Reading the interface of a sulfur carrier protein: antibody edits, round by round

One arginine stands out on this target, because it sits on a helix crowded with aspartates. An antibody facing that patch meets both charges at close range, with greasy and backbone-exposed surface around them. The target is the bacterial molybdopterin synthase sulfur carrier subunit, and the binder is an antibody Fv made of VH and VL. The structures and the outcomes here are all computed; nothing was measured in a laboratory.

Target: MSSDVMIVVTVRLFAAPREFTGKSVIELSLPHGARLSDLIDRLSADYPGLGKYLPYSKLAINHAIAAPETILQNGDEVALLPPVGGG

Starting design: VH: QVQLQQSGPELVKPGASVKISCKASGYTFTRAITNWVKQRPGQGLEWIGRILLRFGDTNYSEKFKGKATLTADKSSSTAYMHLSSLTSVDSAVYFCARIDLSFKSWTQEEYWGQGTSVTVSS VL: DILLTQSPAILSVSPGERVSLSCRASQSVKNNLHWYQQRTNGSPRPLIKYADELASGIPSRFSGSGSGTDFTLNINSVESEDIADYFCQQFVRYPLTFGAGTKLELK

Folding the sequences together gives this model.
Amino acid sequence: MSSDVMIVVTVRLFAAPREFTGKSVIELSLPHGARLSDLIDRLSADYPGLGKYLPYSKLAINHAIAAPETILQNGDEVALLPPVGGG
Amino acid sequence: QVQLQQSGPELVKPGASVKISCKASGYTFTRAITNWVKQRPGQGLEWIGRILLRFGDTNYSEKFKGKATLTADKSSSTAYMHLSSLTSVDSAVYFCARIDLSFKSWTQEEYWGQGTSVTVSS
Amino acid sequence: DILLTQSPAILSVSPGERVSLSCRASQSVKNNLHWYQQRTNGSPRPLIKYADELASGIPSRFSGSGSGTDFTLNINSVESEDIADYFCQQFVRYPLTFGAGTKLELK
Repeated sequence: MSSDVMIVVTVRLFAAPREFTGKSVIELSLPHGARLSDLIDRLSADYPGLGKYLPYSKLAINHAIAAPETILQNGDEVALLPPVGGG
Repeated sequence: QVQLQQSGPELVKPGASVKISCKASGYTFTRAITNWVKQRPGQGLEWIGRILLRFGDTNYSEKFKGKATLTADKSSSTAYMHLSSLTSVDSAVYFCARIDLSFKSWTQEEYWGQGTSVTVSS
Repeated sequence: DILLTQSPAILSVSPGERVSLSCRASQSVKNNLHWYQQRTNGSPRPLIKYADELASGIPSRFSGSGSGTDFTLNINSVESEDIADYFCQQFVRYPLTFGAGTKLELK
């Protein structure tokens, strides 16, 4: 079953999400083929209070802004950036 | 309007298993969190676990590992809970509660099913 | 596990009274606390989200306050339809936990 093929991604948190969770970094295992939106859903489930901030966050994969449908790769670094802070 | 419909009451003997369903109507959800909660008569609410509808990721309360198995069918927007090896302490009303992650605002509006009564009788 | 202690266990009131229900957490949950109403034979109904946000469709006589470990649900003028059990729930970490509830009843 494809569930035996997992990827590991690193999530970096800043501003309110970082303060809210008390974590600057979270590591997550996701099935191969997982999208950025799947990562967001997982974070919303595991950190319910964080879900309040997620619609307002920008998402970057390896320092580039990414769309929710983007397929994650093993070793990707995902940043939850504050919404248009200062502009 | 979102409504969660749970399967009907179960009356079973000790040692049996049951499978409770929780189906959303009015909308088809592809991204949702479904929580399951137990309520024994005259007692409070206990969280059993949650499942992510889209890819079936689960998290269980330690008390319910081995007792409950959560699954989902995203095509029918239905979550399931299988309870095994039933005994009298499993007699309770079981609720599903669901947060639809598809809404743009991510308001985290929470919808509850009507409850499913499970009675384990000797 | 985070223990939520609700008080009082039972509160008897007359219509029109202002009431306050308490929920205290064994450790900080910040603002990650929901309140639910459950009428006899009913399902839990969301009342207050994130300690102080009124849930959709809930009358303005309900309000919530608090942060950290001490939380309050207020009903500023009790109506007969408010007779129910009231539960707090934390969602800061697994397992999610509920308070034992406060039963609101008419005198």

Residues are numbered sequentially along each chain. The arginine is target R42, and the nearby acids are D38, D41 and D46. At the start, VH R31 pairs with D41, VH R50 with D46, VH R54 with D38, and VH D57 with R42. VL mostly covers F20, P48, G49 and K52. Each round edits the best design so far, and an edit is kept only if the result ranks higher.

Round 1. For the VH I33E + VL Y50V variant, in which direction does binding to the target change?
Prediction: downward; binding deteriorates, and the starting design stays in place. VH I33, in CDR-H1, packs against target A45, and VL Y50, in CDR-L2, lies against K52. The model does not place either replacement reliably enough to read new contacts. A likely reason is that glutamate brings charge to a small nonpolar contact while valine gives up the aromatic ring, but the two effects cannot be separated.

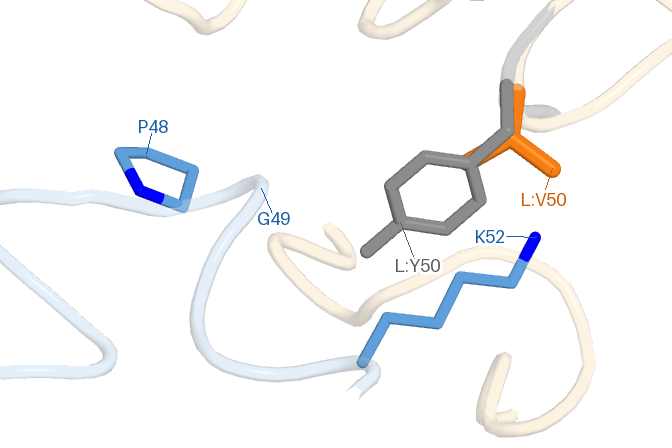
Close-up of VL Y50V laid onto the earlier design's pose, with the old side chain gray, the new one orange, and target residues P48, G49 and K52 blue. Throughout, dashed lines are the polar contacts of just the one model drawn; the text counts only contacts that most of the models share.

Round 2. How does VH R31T + VL Y94K alter the way the binder recognises the target?
Prediction: recognition worsens, and the edits are dropped. VH R31, in CDR-H1, packs on S37 and D41 and forms a salt bridge with D41. VL Y94, in CDR-L3, packs on D46 and hydrogen-bonds to it and to the backbone of A45. The new contacts cannot be read with confidence. Threonine has no charge to offer D41, which may be part of the loss; the share due to Y94K is unknown.

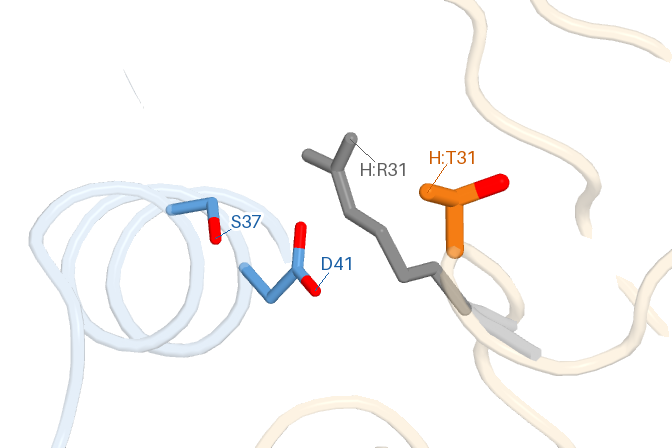
Close-up of VH R31T laid onto the earlier design's pose, with target residues S37 and D41.

Round 3. In what direction, if any, would VH F103Y move binding to the target?
Prediction: no direction; it stays put, and the best design so far is unchanged. VH F103, in CDR-H3, has no lasting contact with the target, whereas Y103 packs on P68. An aromatic ring suits a proline, but this one contact seems too little to shift the ranking.

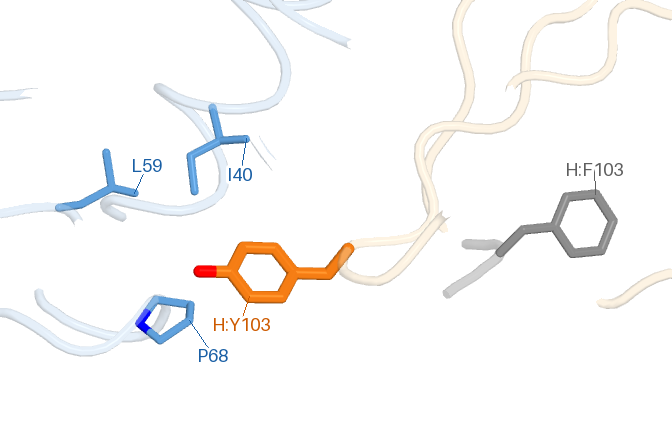
Close-up of VH F103Y, with the old binder laid onto the new pose and target residues I40, L59 and P68.

Round 4. For the VH D57Y variant, in which direction does binding to the target change?
Prediction: no directional change, so D57 stays. This CDR-H2 aspartate packs on R42 and forms a salt bridge with it, though it also sits near the like-charged D46. Y57 gives up the salt bridge but still packs on R42, and VH R50 gains a hydrogen bond to the backbone of A45. These gains and losses may roughly cancel.

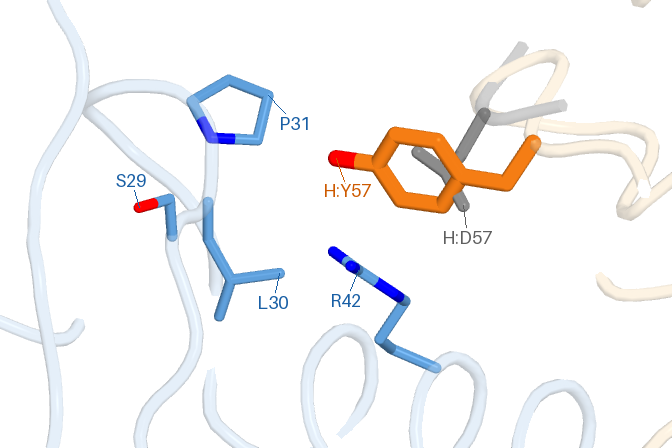
Close-up of VH D57Y, with target residues S29, L30, P31 and R42.

Round 5. How does VH L52D + VL F91L alter the way the binder recognises the target?
Prediction: recognition worsens, and neither edit is kept. VH L52, in CDR-H2, packs on R42 and A45, while VL F91, in CDR-L3, packs on P48 and G49. The replacements have no dependable modelled position. Aspartate swaps a nonpolar side chain for a charge in a neighbourhood already rich in acids, a plausible cost, but F91L may contribute too.

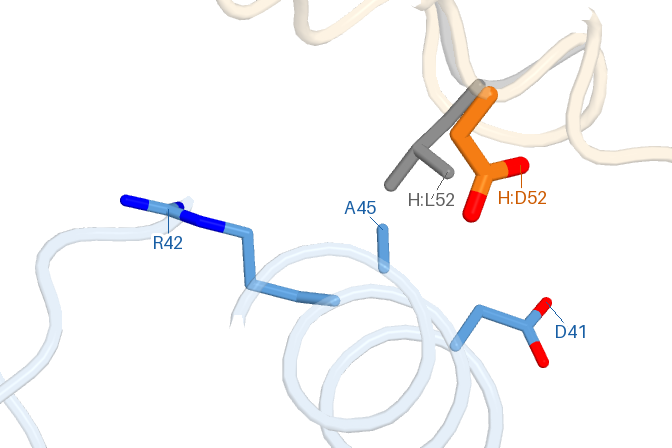
Close-up of VH L52D laid onto the earlier design's pose, with target residues D41, R42 and A45.

Round 6. In what direction, if any, would VH F103Y + VL N32F move binding to the target?
Prediction: upward, and this pair becomes the best design so far. Y103 now packs on I40 and P68. In CDR-L1, N32 touches only F20, while F32 packs on both F20 and G49. Since F103Y alone made little difference in round 3, the larger nonpolar ring at VL 32 probably matters, though the two edits may also help each other.

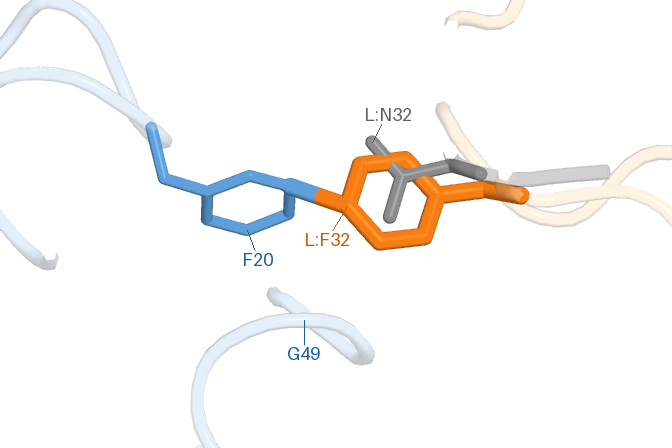
Close-up of VL N32F, with target residues F20 and G49.

Round 7. For the VH K104P variant, in which direction does binding to the target change?
Prediction: upward; binding improves, and P104 is carried forward. K104, in CDR-H3, makes no lasting contact, whereas P104 packs on P68. Its neighbour Y103 also gains L59. Replacing a charged side chain with a compact nonpolar one appears to suit this proline-lined edge, even though VL Y94 loses its hydrogen bond to D46.

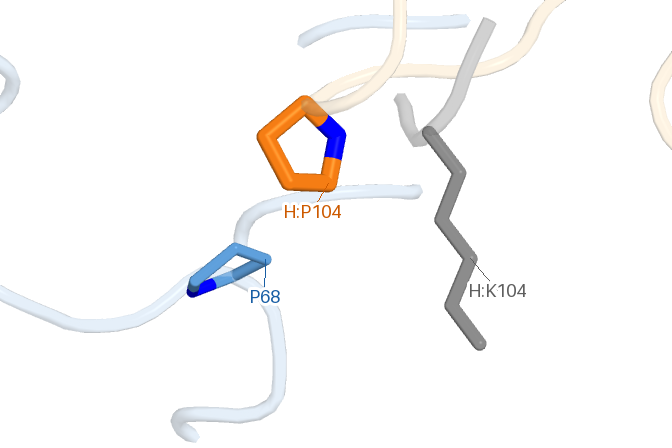
Close-up of VH K104P, with the old binder laid onto the new pose and target residue P68.

Round 8. How does VL Y50E + VL Y94I alter the way the binder recognises the target?
Prediction: recognition is about the same, so both tyrosines stay. Y50 packs on K52; E50 forms a salt bridge with it instead. Y94 packs on D46 and P48 and hydrogen-bonds to the backbone of A45. I94 keeps the D46 packing and adds a backbone-to-backbone hydrogen bond there, but loses the other two contacts. Opposite charge at K52 may offset part of that loss.

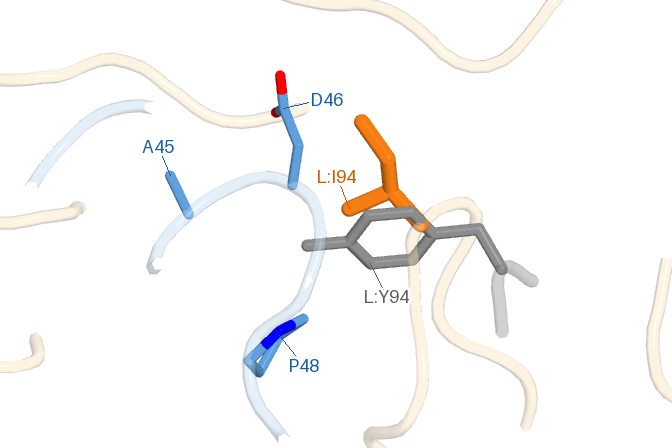
Close-up of VL Y94I, with target residues A45, D46 and P48.

Round 9. In what direction, if any, would VH L52Y move binding to the target?
Prediction: downward, and L52 remains. The leucine packs on R42 and A45. Y52 moves to D41, packing there and forming a hydrogen bond, and leaves both earlier partners. The new polar contact apparently does not repay the nonpolar packing that is lost.

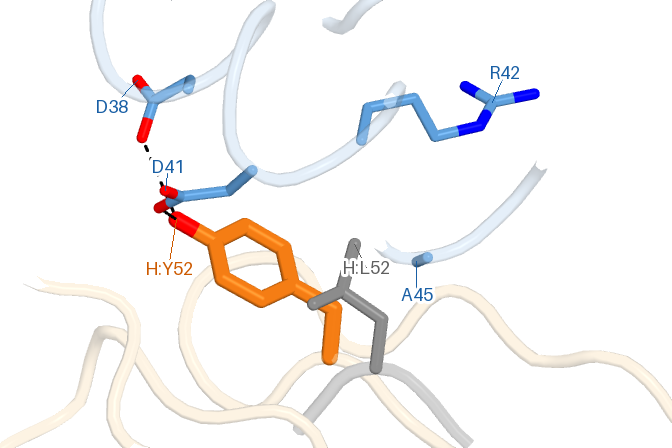
Close-up of VH L52Y, with target residues D38, D41, R42 and A45.

Round 10. For the VL K30F + VL V92Y variant, in which direction does binding to the target change?
Prediction: upward; binding improves, and both edits join the best design so far. K30, in CDR-L1, has only marginal contact with E19 and F20, while F30 packs on both. In CDR-L3, V92 packs on F20; Y92 does too, and adds a hydrogen bond to the F20 backbone. More aromatic surface around F20 is the likely benefit, but the edits were not tested separately.

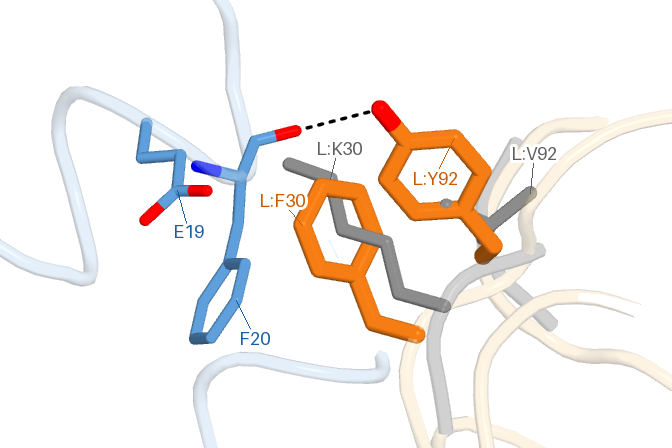
Close-up of VL K30F and VL V92Y, with target residues E19 and F20.

Round 11. How does VL Y92N + VL Y94K alter the way the binder recognises the target?
Prediction: recognition worsens, and the two tyrosines are retained. N92 keeps only a faint contact with F20, without the hydrogen bond. K94 makes slight contact with D46 and loses P48 and the A45 backbone. Lysine's charge is opposite to that of D46, yet this does not seem to make up for the missing aromatic rings.

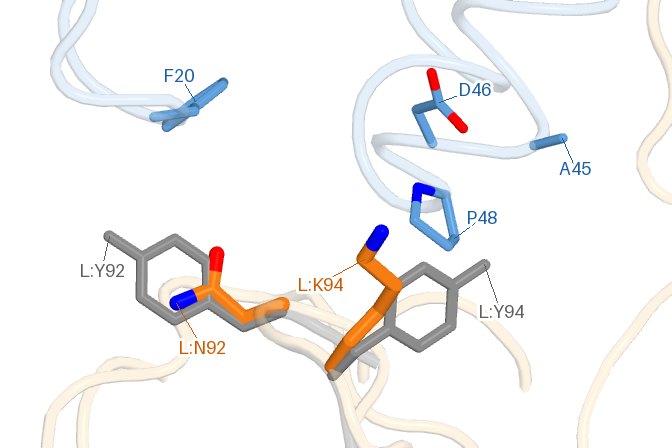
Close-up of VL Y94K and VL Y92N, with target residues F20, A45, D46 and P48.

Round 12. In what direction, if any, would VH R54T + VH L101F move binding to the target?
Prediction: upward, and the pair is carried forward. R54, in CDR-H2, forms a salt bridge with D38; T54 instead packs on D41 and hydrogen-bonds to it. VH R31 picks up a salt bridge with D38, so that acid is still paired. In CDR-H3, L101 packs on D41, and F101 reaches S44 as well. The larger ring may help, but the credit cannot be divided between the edits.

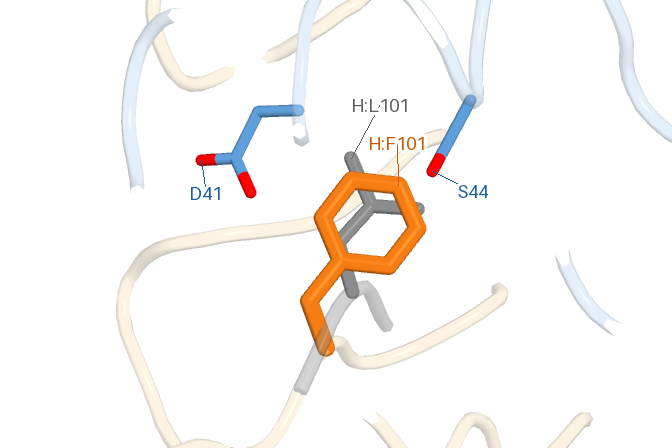
Close-up of VH L101F, with target residues D41 and S44.

Round 13. For the VH F101E + VH Y103N variant, in which direction does binding to the target change?
Prediction: sharply downward; binding deteriorates by a wide margin, and both edits are rejected. F101 packs on D41 and S44, while E101 keeps only a hydrogen bond to S44. Y103 packs on S37 and P68, but N103 has no lasting contact. R31 also loses S37 and D38. Losing two aromatic rings, and placing an acid near D41, would both be expected to hurt.

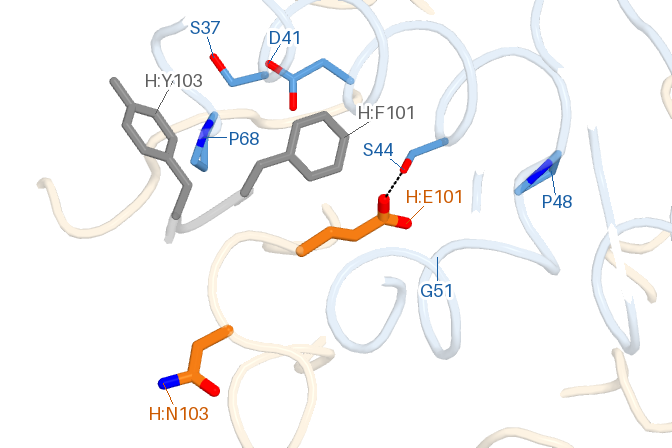
Close-up of VH F101E and VH Y103N, with target residues S37, D41, S44, P48, G51 and P68.

Round 14. How does VL Y50F + VL Y94I alter the way the binder recognises the target?
Prediction: recognition becomes far worse, and the tyrosines stay. F50 still packs on K52 but, without a hydroxyl, loses the hydrogen bond to its backbone. I94 has only weak contact with A45 and D46. Round 8 paired the same Y94I with Y50E at little cost, in an earlier design, so the setting matters. The local contacts do not fully explain so large a drop.

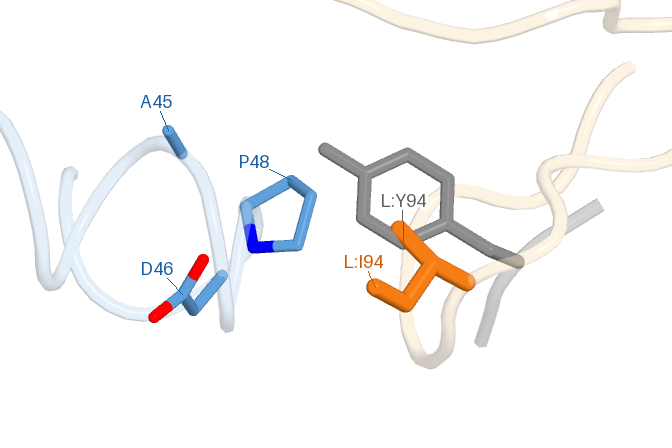
Close-up of VL Y94I, with target residues A45, D46 and P48.

Round 15. In what direction, if any, would VH F101Y + VH Y103Q move binding to the target?
Prediction: strongly downward, and neither edit is kept. Y101 still packs on S44 and adds P48 and G51, but leaves D41. Q103 makes no lasting contact, so S37 and P68 are lost at that position, and R31 again loses S37 and D38. The missing ring at 103 is a plausible cause, as in round 13, though position 101 changed both times.

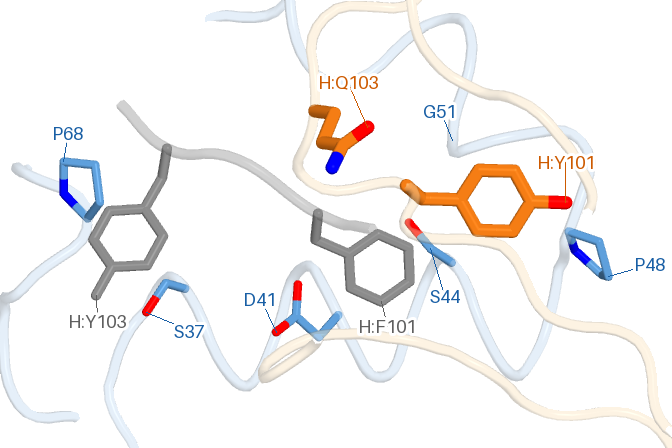
Close-up of VH F101Y and VH Y103Q, with target residues S37, D41, S44, P48, G51 and P68.

The overall best is the design from round 12. It carries VH R54T, L101F, F103Y and K104P with VL K30F, N32F and V92Y, and it is predicted to be far better than the start.

Final design: VH: QVQLQQSGPELVKPGASVKISCKASGYTFTRAITNWVKQRPGQGLEWIGRILLTFGDTNYSEKFKGKATLTADKSSSTAYMHLSSLTSVDSAVYFCARIDFSYPSWTQEEYWGQGTSVTVSS VL: DILLTQSPAILSVSPGERVSLSCRASQSVFNFLHWYQQRTNGSPRPLIKYADELASGIPSRFSGSGSGTDFTLNINSVESEDIADYFCQQFYRYPLTFGAGTKLELK

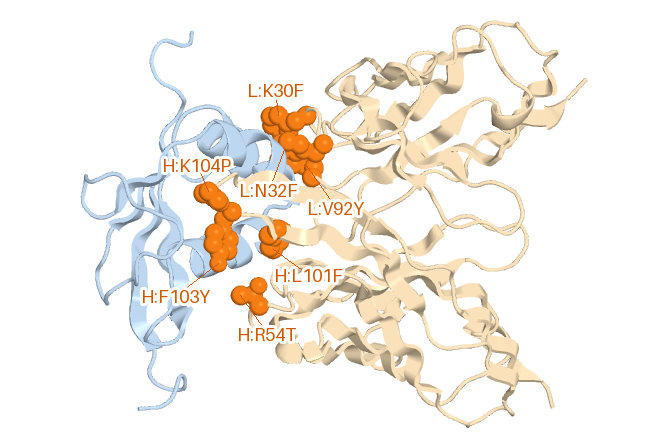
The whole final complex, with the target pale blue, the binder pale orange, and the side chains that differ from the start shown as orange spheres.

What does this target want from a binder? The predictions favor three things. First, pair the charges. In the final model, VH R31 meets D38 and D41, VH R50 meets D46, VH D57 meets R42, and VL E53 meets K52. Position 57 has some freedom, since tyrosine there ranks about the same.

Second, keep nonpolar side chains where the surface is nonpolar. VH L52 is the clearest case: tyrosine alone is worse, and aspartate is worse in a paired edit. VH P104 is supported by a single edit and suits P68. VH I33 fits A45, though its only test was paired.

Third, supply aromatic rings. VL F30, F32 and Y92 gather around F20, VL F91 covers P48 and G49, and VH F101 and Y103 serve the helix and P68. At 103, phenylalanine and tyrosine rank alike in the starting design, while asparagine and glutamine appear only in much worse pairs. VL Y94 looks best left as tyrosine: lysine appears only in losing pairs, and isoleucine is tolerated once and costly once. VL Y50 is less clear, because glutamate is tolerated in one pair while valine and phenylalanine sit in losing ones.

What to avoid, on these predictions, is an acid facing the aspartates, or a small or polar side chain where a ring does the packing. Most of these lessons rest on paired edits, so single changes would be the way to test them.